The starting design was an antibody Fv modelled against the flagellar assembly factor FliW from Microbacteriaceae. All structures and outcomes described here were predicted by computation, and none was checked by experiment.

Target sequence: MNLTFIAPPPGFDPHTVFDLTTVEGAAGLYTLEDVDGADLRLFLVAPQLFVPDYSPELTTEHFAPLGAADASDVDVFVVASIEDGAPVVNLLAPILVNPSTLSATQVILDEKDWPLRAELIRPAA

Starting design: VH: EVQLQQSGPELVKPGASVKMSCKASGYTLDNFPTHWVKQKPGQGLEWIGYIYPEEGIIKYNEKFKGKATLTSDKSSSTAYMELSSLASEDSAVYYCARLYGFFGIDYWGQGTLVTVSA VL: NIMMTQSPSSLAVSAGEKVTMSCKSSQSVESENFGLNYLAWYQQKPGQSPKLLIYWAKTRDSGVPDRFTGSGSGTDFTLTISSVQAEDLAVYYCHQTVSGPTFGGGTKLEIK

Co-folded model of the target and the binder:
């Protein structure tokens, strides 16, 4: 899925066009790669599978720039990185995607103290 | 709670086919790859393939192409494996298992024993 | 396909002893540029299905005793049981999911 960010993600200036790709056979894991060959790559997770308690409150200021009428029109992803051999996710600054317009943005949440670095634990059954 | 309930043991003749089931409960079957694994008596685990309905993906170990066929049914939350042209080397326990993202396989069914007797 | 080689194929120890078993892959099981090892360890007790012990090479699954320790990266991995107990009688399998999932041949642990 080719996405256009409404502004370059932090640290990725001036790049706004990325390819969001599922990881084959791995539910909820994605790569986000720059399409212009700059070798810029992020790993994203779908938080509903990996952080079931994550319920970010999205505002019109978050989703309207993506062409969305309400929060249910956007998909939420969180950036993952590796610390000490295990993934850590940024719950403070999710990536929002409108799949209808193929636009994306990274927002900083301020309604709750969401952690910048949260360890993933396999959810109990 | 997450459970994978497999169908009961099968005693079959050479050349026949068998279709076994794996019923998932406690989660949405389509949202996760379901893997199938063979274990002959006293031997190790051998990957057969997986089915991932949300992505529309079915993938086989090359050794099992033409032998195994993987399907699923969303309405019954059940994955299926059919083994064809059965021979004595197909006698084994067959497991279904859920792959949970990059955590790996986290739940296994109890296994289905298939015995091929002449 | 990534080949997974486990050694030894079997061993026997007395309760309370330390055991170490090896898993080697023919190619790296570390995710490219991300640094996550898609390597898991499974315990299969007699007559039971396999059970997840360790994922990401060294992270214990919930409820797994801390005597089980996974280590290694890339192509060389180790499972260590610091003080073996009678209930640890099992076959232990390593498993990779980075490219076409494959299992090692297993290490059978017996208690004298």
């Amino acid at each position: 899925m080719n996405l256009t960010f409404i502004a370059p993600p932090p640290g990725f200036d001036p790049h706004t066009v990325f390819d969001l790709t599922t990881v084959e056979g791995a539910a909820g894991l994605y790569t986000l790669e720059d399409v212009d060959g700059a070798d810029l790559r992020l790993f994203l997770v779908a938080p509903q599978l990996f952080v079931p308690d994550y319920s970010p409150e999205l505002t019109t200021e978050h989703f309207a720039p993506l062409g969305a009428a309400d929060a249910s029109d956007v998909d939420v992803f969180v950036v993952a990185s590796i610390e000490d051999g295990a993934p850590v996710v940024n719950l403070l600054a999710p990536i929002l995607v409108n799949p209808s317009t193929l636009s994306a943005t990274q927002v900083i949440l301020d309604e709750k103290d969401w952690p910048l670095r949260a360890e993933l634990i396999r959810p109990a059954a | 709670e997450v459970q994978l309930q497999q169908s009961g043991p099968e005693l079959v003749k050479p050349g026949a086919s068998v279709k076994m089931s794996c019923k998932a409960s406690g989660y949405t079957l389509d949202n996760f790859p379901t893997h199938w694994v063979k274990q002959k008596p006293g031997q190790g685990l051998e990957w057969i393939g997986y089915i991932y309905p949300e992505e529309g993906i079915i993938k086989y170990n090359e050794k099992f192409k033409g032998k195994a066929t993987l399907t699923s049914d969303k309405s019954s939350s059940t994955a299926y494996m059919e083994l064809s042209s059965l021979a004595s080397e197909d006698s084994a326990v067959y497991y279904c298992a859920r792959l949970y993202g990059f955590f790996g396989i986290d739940y296994w069914g109890q296994g289905t024993l298939v015995t091929v007797s002449a | 396909n990534i080949m997974m080689t486990q050694s030894p194929s079997s061993l026997a120890v007395s309760a309370g002893e330390k055991v170490t078993m090896s898993c080697k892959s023919s190619q790296s099981v570390e995710s490219e540029n991300f640094g996550l090892n898609y390597l898991a360890w499974y315990q299969q007790k007699p007559g039971q299905s396999p059970k997840l012990l360790i994922y990401w090479a060294k992270t214990r699954d919930s409820g797994v005793p801390d005597r089980f320790t996974g280590s290694g990266s890339g192509t060389d991995f180790t499972l260590t049981i610091s003080s073996v107990q009678a209930e640890d009688l099992a076959v232990y399998y390593c498993h990779q999911t980075v490219s076409g999932p494959t299992f090692g041949g297993g290490t059978k642990l017996e208690i004298k």

Numbering is sequential along each chain. Antibody residues are labelled heavy or light, and all others belong to the target.

In CDR-H3, heavy Phe102 rested against Leu29, Val45, Pro87 and Leu120, and heavy Phe103 against Phe50, Ile121 and Arg122. Heavy Tyr100 hydrogen-bonded to the backbone of Leu49, while heavy Asp106 and light Asp61 formed salt bridges with Arg122. From CDR-H2, heavy Tyr52 met Ala27 and heavy Lys59 paired with Glu24. Light Phe34, light Leu36 and light Trp56 covered a surface that included Phe43, Ile82 and Pro87. Each mutant was compared with the baseline, the best design up to that point, initially this one.

Heavy N31D, in CDR-H1, left predicted affinity essentially unchanged. The asparagine had only grazed Ala27, and the aspartate made no persistent contact with the target, so the added charge apparently had little to act on. The baseline was kept.

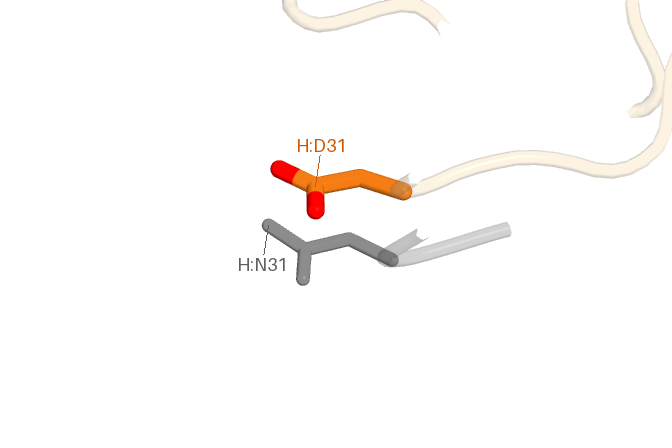
Heavy N31D, with the old side chain in gray and the new one in orange; target residues, blue in these close-ups, are too distant to be drawn here. In every panel, a dashed line is a polar contact in that particular model; the text goes by what most predictions agree on, which may be fewer bonds.

Heavy Y52R, in CDR-H2, was predicted to destabilize the complex and was dropped. The tyrosine had lain against Ala27, but the mutant could not be placed reliably on the target, so its contacts are unknown. A flexible, charged arginine is plausibly a poorer partner for an alanine methyl group than a flat ring.

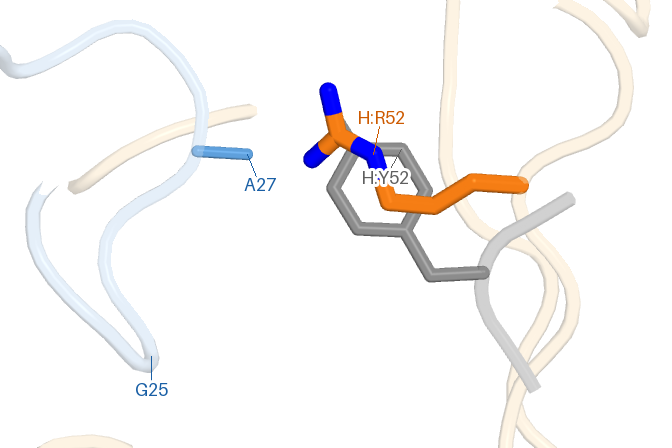
Heavy Y52R beside target Gly25 and Ala27.

With heavy F102Y, predicted affinity was lower, and the baseline stood. The phenylalanine had occupied the hydrophobic patch formed by Leu29, Val45, Pro87 and Leu120, whereas the mutant gave no dependable binding geometry. The added hydroxyl may have lacked room or a hydrogen-bonding partner among these nonpolar side chains.

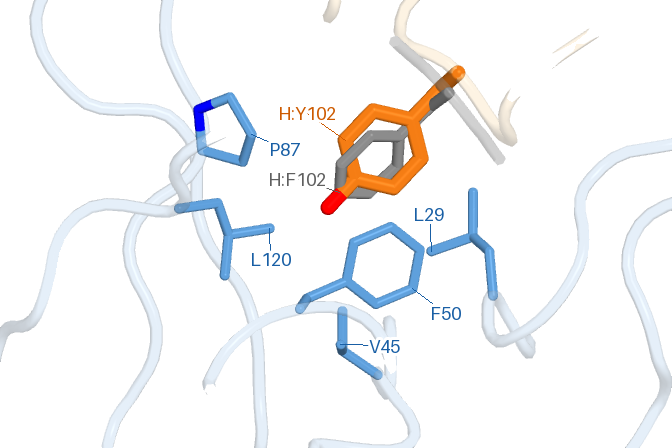
Heavy F102Y with target Leu29, Val45, Phe50, Pro87 and Leu120.

Light L36F, in CDR-L1, lowered predicted affinity and was not retained. The leucine had made an aliphatic contact with Ile82. The position of the mutant on the target was uncertain, so it can only be surmised that the larger, rigid ring fitted this spot less well.

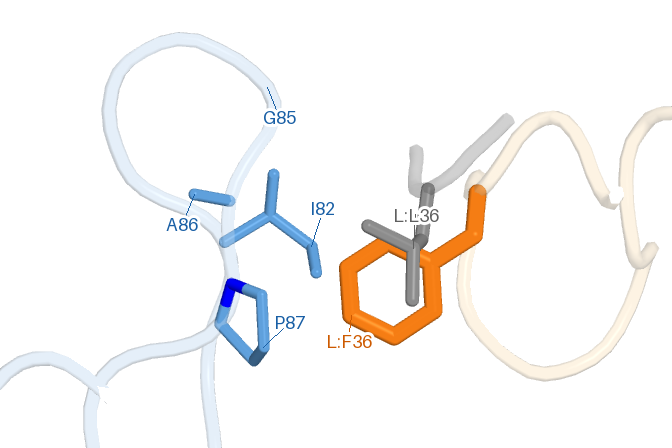
Light L36F near target Ile82, Gly85, Ala86 and Pro87.

Light E32D, in the same loop, was predicted to stabilize the complex and became the baseline. The glutamate had been in marginal contact with Arg41 and Phe43, whereas the aspartate formed a backbone-mediated hydrogen bond with Arg41. Since the charge was conserved, the gain may reflect a shorter side chain allowing this part of the loop to settle against the target.

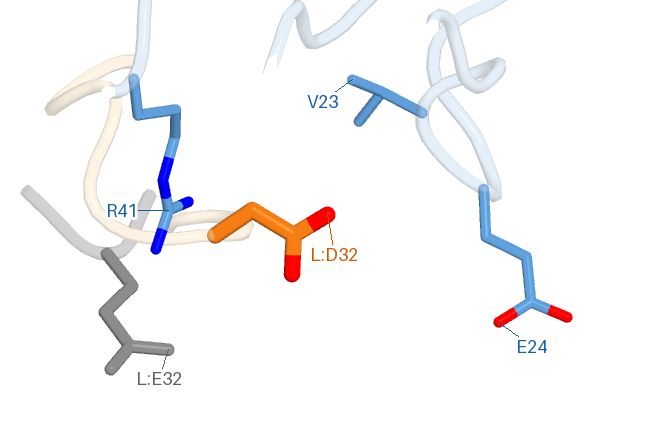
Light E32D with target Val23, Glu24 and Arg41.

Light Y38H made no appreciable difference to predicted affinity. The tyrosine had touched Ala26, while the histidine only brushed Leu29. Light Tyr55 also lost its contact with Arg122, including a hydrogen bond to that residue's backbone. The contacts do not explain why these losses cost so little. The baseline was unchanged.

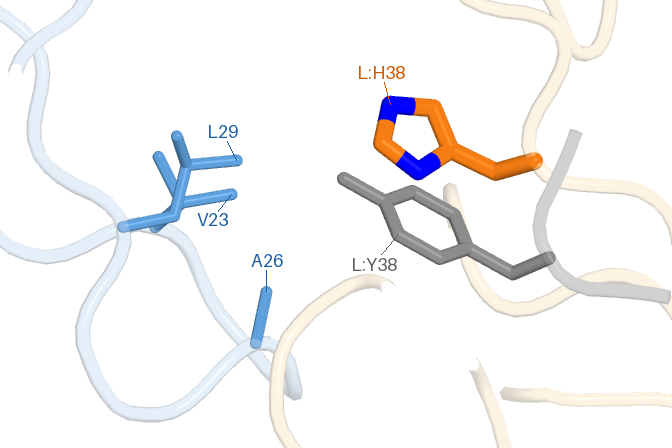
Light Y38H near target Val23, Ala26 and Leu29.

Light Y38S was likewise neutral in the prediction and was set aside. Serine made no lasting target contact in place of the one with Ala26, and light Tyr55 again let go of Arg122, although heavy Tyr107 gained a hydrogen bond to the backbone of Ala125. Together, the two substitutions suggested that a ring at light position 38 was dispensable.

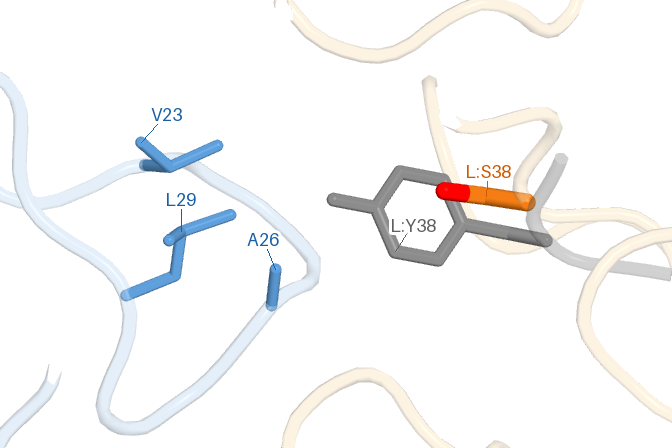
Light Y38S near target Val23, Ala26 and Leu29.

For heavy P33Y, in CDR-H1, predicted affinity was much higher. The proline had made no consistent target contact. The tyrosine lay along Gly25, Ala26 and Ala27 and hydrogen-bonded to the Gly25 backbone. Such small residues leave a loop's main chain accessible, which probably suited a broad ring tipped with a hydroxyl.

Neighbouring residues engaged the same loop: heavy Tyr50 gained a hydrogen bond to Glu24 and a contact with Gly25, and heavy Gly101 formed a main-chain hydrogen bond with the backbone of Ala27. Light Tyr38 lost its contact with Ala26. This mutant, which also carried light E32D, became the baseline.

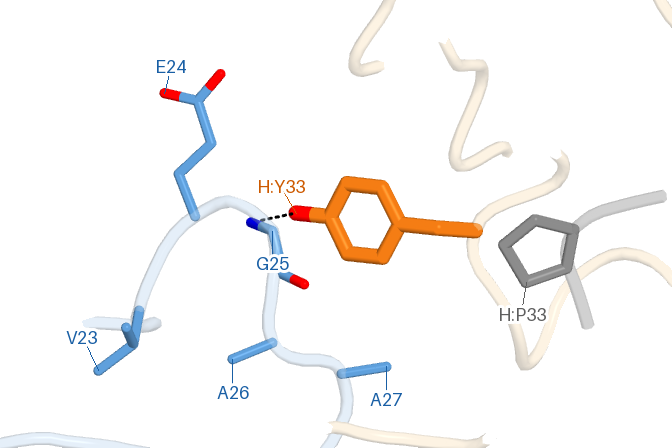
Heavy P33Y along the target loop from Val23 to Ala27.

On this baseline, heavy N31D again had no clear effect on predicted affinity. The asparagine had skimmed Ala27 and Leu49, and the aspartate sat more closely against Leu49, a side chain that offers nothing to a charge. Light Lys58 gained a salt bridge with Asp84, while heavy Tyr33 lost contact with Ala26. The substitution was not adopted.

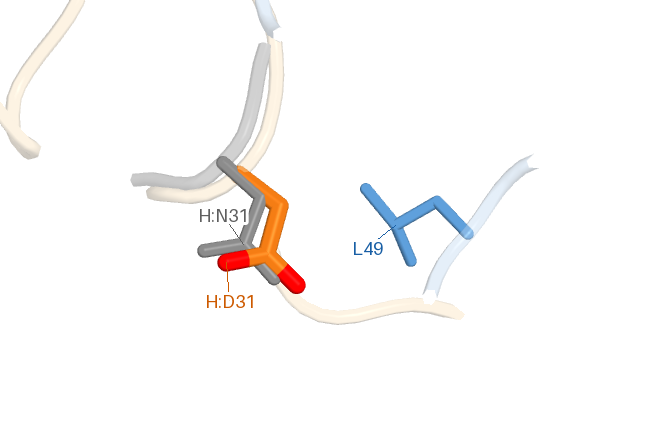
Heavy N31D beside target Leu49.

The complex was predicted to be about as stable with light N33G as without it, and the asparagine was kept. Both residues made only glancing contact with Arg41 and Phe43, suggesting that this CDR-L1 side chain contributed little.

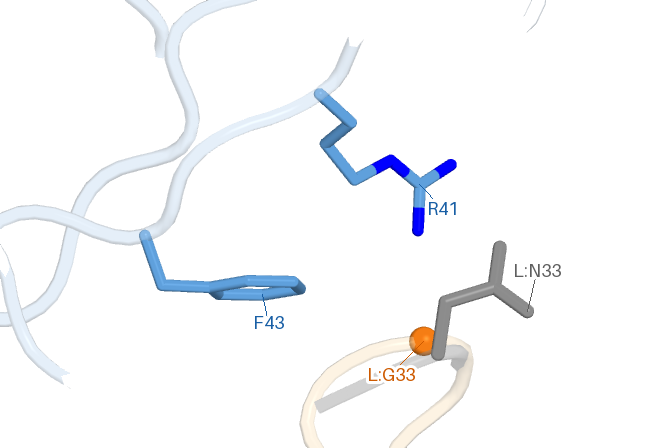
Light N33G near target Arg41 and Phe43.

Heavy F102L was predicted to destabilize the complex strongly and was discarded. In this baseline the phenylalanine reached Ala26, Leu29, Val45, Phe50, Pro87 and Leu120, but leucine retained only Leu29, Phe50 and Pro87. Heavy Tyr33 exchanged its contact with Ala26 for one with Glu24, heavy Tyr50 lost its contact with Gly25, and heavy Tyr100 parted from Phe50. Leucine was probably too small to fill the site. Taken with the tyrosine mutant, this pointed to a need for a ring that is entirely nonpolar.

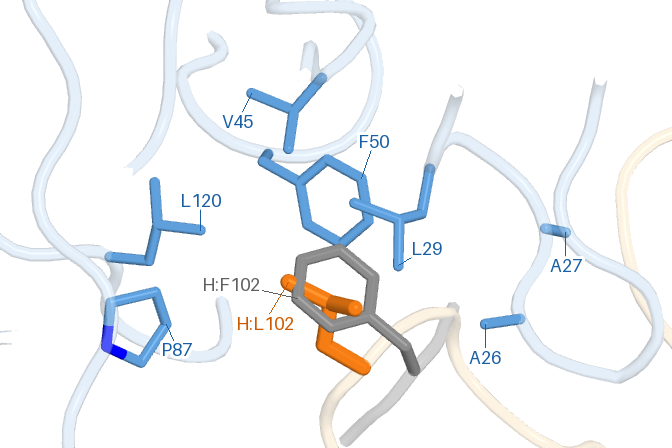
Heavy F102L with target Ala26, Leu29, Val45, Phe50, Pro87 and Leu120.

Predicted affinity held steady with heavy I57H, in CDR-H2. The histidine rested against Glu24, which the isoleucine had scarcely reached, but no hydrogen bond or salt bridge appeared. Closer contact alone seemed insufficient here, and the baseline remained.

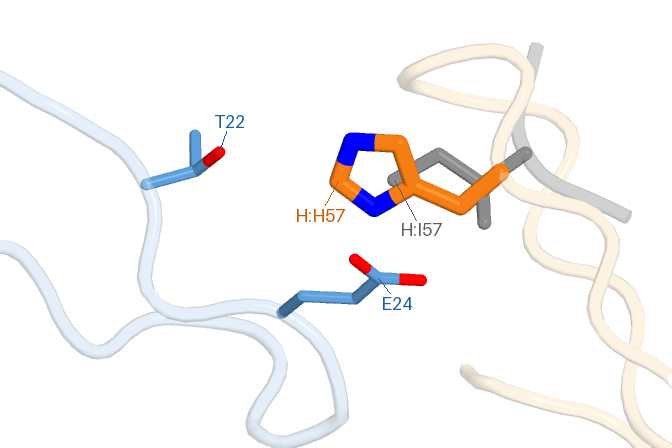
Heavy I57H near target Thr22 and Glu24.

Heavy D106N, in CDR-H3, gave lower predicted affinity and was rejected. The asparagine still touched Arg122 but could not form the aspartate's salt bridge. The hydrogen bond between heavy Gly101 and Ala27 was also lost, as was the contact of heavy Tyr107 with Ala125. Because the two side chains are nearly the same size, the missing negative charge was the likely cause.

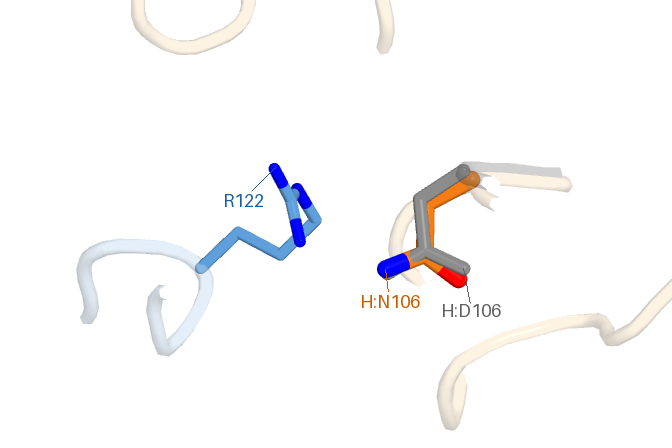
Heavy D106N beside target Arg122.

Heavy F32Q, in CDR-H1, neither raised nor lowered predicted affinity noticeably. The phenylalanine had leaned on Leu49, whereas the glutamine made only faint contact with Leu49 and Ala27. This hydrophobic contact therefore appeared to matter little, although the phenylalanine stayed in the baseline.

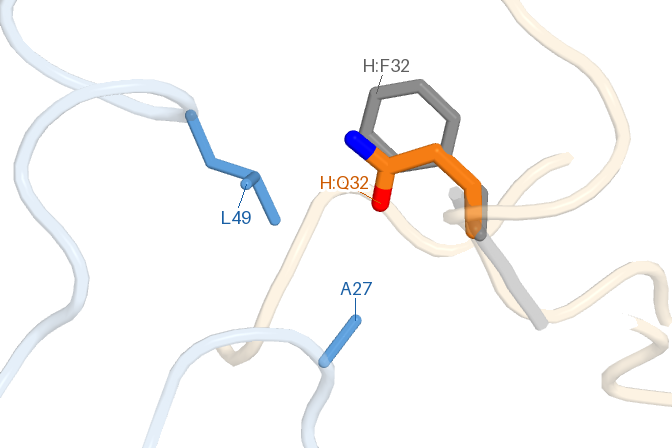
Heavy F32Q near target Ala27 and Leu49.

With heavy Y33H, predicted affinity was much lower, so the tyrosine was kept. The histidine only grazed Ala27, giving up the hydrogen bond to Gly25 and the close fit along the loop. The supporting interactions of heavy Tyr50 with Glu24 and Gly25, and of heavy Gly101 with Ala27, disappeared too. A new contact between light Asp32 and Phe43 did not compensate. Like proline, histidine presumably lacked the reach of tyrosine, though the roles of ring size and hydroxyl were not separated.

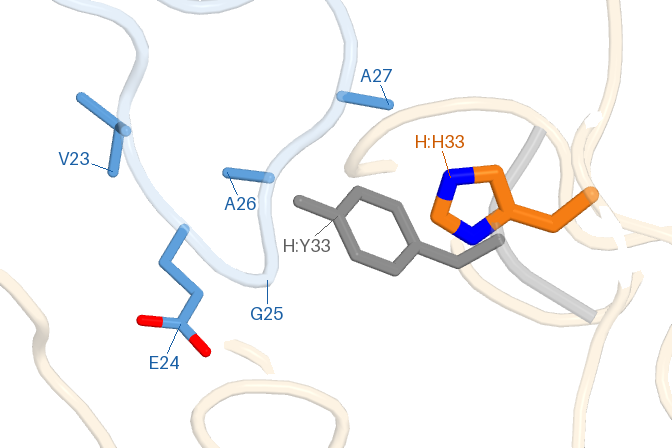
Heavy Y33H along the target loop from Val23 to Ala27.

Light T59S, in CDR-L2, left the predicted stability of the complex much the same and was not carried forward. Threonine and serine both lay at the fringe of Ala86, so the removed methyl group probably had little role.

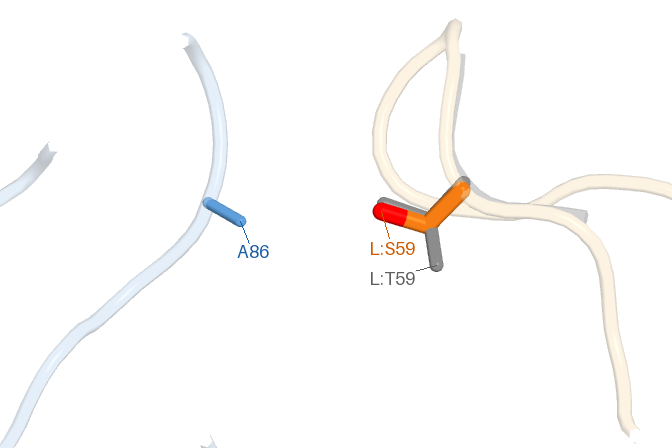
Light T59S near target Ala86.

For heavy Y52F, predicted affinity was comparable to that of the baseline, which was retained. Phenylalanine preserved the tyrosine's contact with Ala27, although heavy Phe103 lost touch with Ile121. Alongside the arginine result, this suggested that the ring mattered here and its hydroxyl did not.

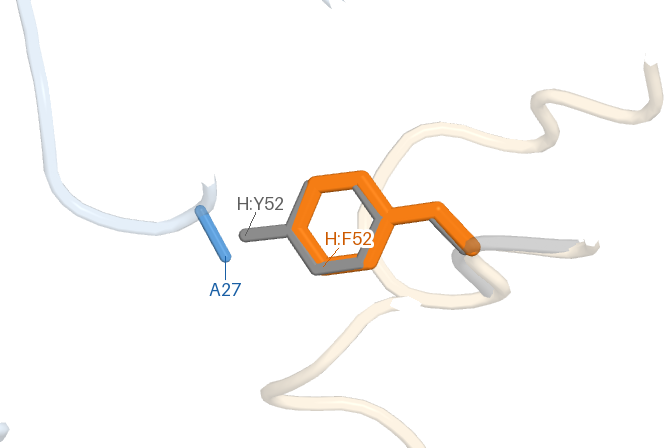
Heavy Y52F beside target Ala27.

The best design overall carried heavy P33Y/light E32D. Its interface was modelled with confidence, and its predicted affinity was much higher than that of the starting design, with the larger step coming from heavy P33Y.

Final design: VH: EVQLQQSGPELVKPGASVKMSCKASGYTLDNFYTHWVKQKPGQGLEWIGYIYPEEGIIKYNEKFKGKATLTSDKSSSTAYMELSSLASEDSAVYYCARLYGFFGIDYWGQGTLVTVSA VL: NIMMTQSPSSLAVSAGEKVTMSCKSSQSVESDNFGLNYLAWYQQKPGQSPKLLIYWAKTRDSGVPDRFTGSGSGTDFTLTISSVQAEDLAVYYCHQTVSGPTFGGGTKLEIK

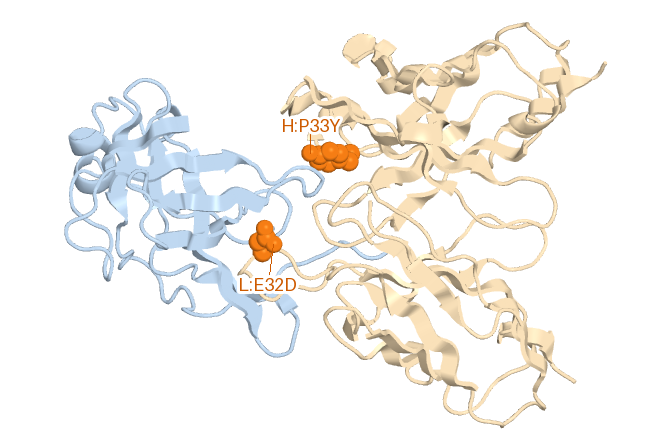
The whole final complex, with the target in pale blue, the antibody in pale orange and the side chains that differ from the start as orange spheres.

Against this target, the predictions favored three main features. The first was phenylalanine at heavy position 102, filling the hydrophobic patch around Leu29, Val45, Phe50, Pro87 and Leu120. The second was tyrosine at heavy position 33, lying along Gly25 to Ala27 and bonding to the backbone, with support from heavy Tyr50 and heavy Gly101. The third was a negative charge at heavy position 106, facing Arg122. They also favored an aromatic ring at heavy position 52, leucine at light position 36 and aspartate over glutamate at light position 32. Heavy Tyr100, heavy Phe103, light Phe34, light Trp56 and light Asp61 stayed in the interface but were never varied, so their contributions are unknown.

The substitutions tried at heavy positions 31, 32 and 57 and light positions 33, 38 and 59 made little predicted difference, even when a contact was gained or lost. The predictions argued against shrinking heavy Phe102 or adding a hydroxyl to it, shortening heavy Tyr33, neutralizing heavy Asp106, placing arginine against Ala27, and replacing the leucine beside Ile82 with a bulkier ring.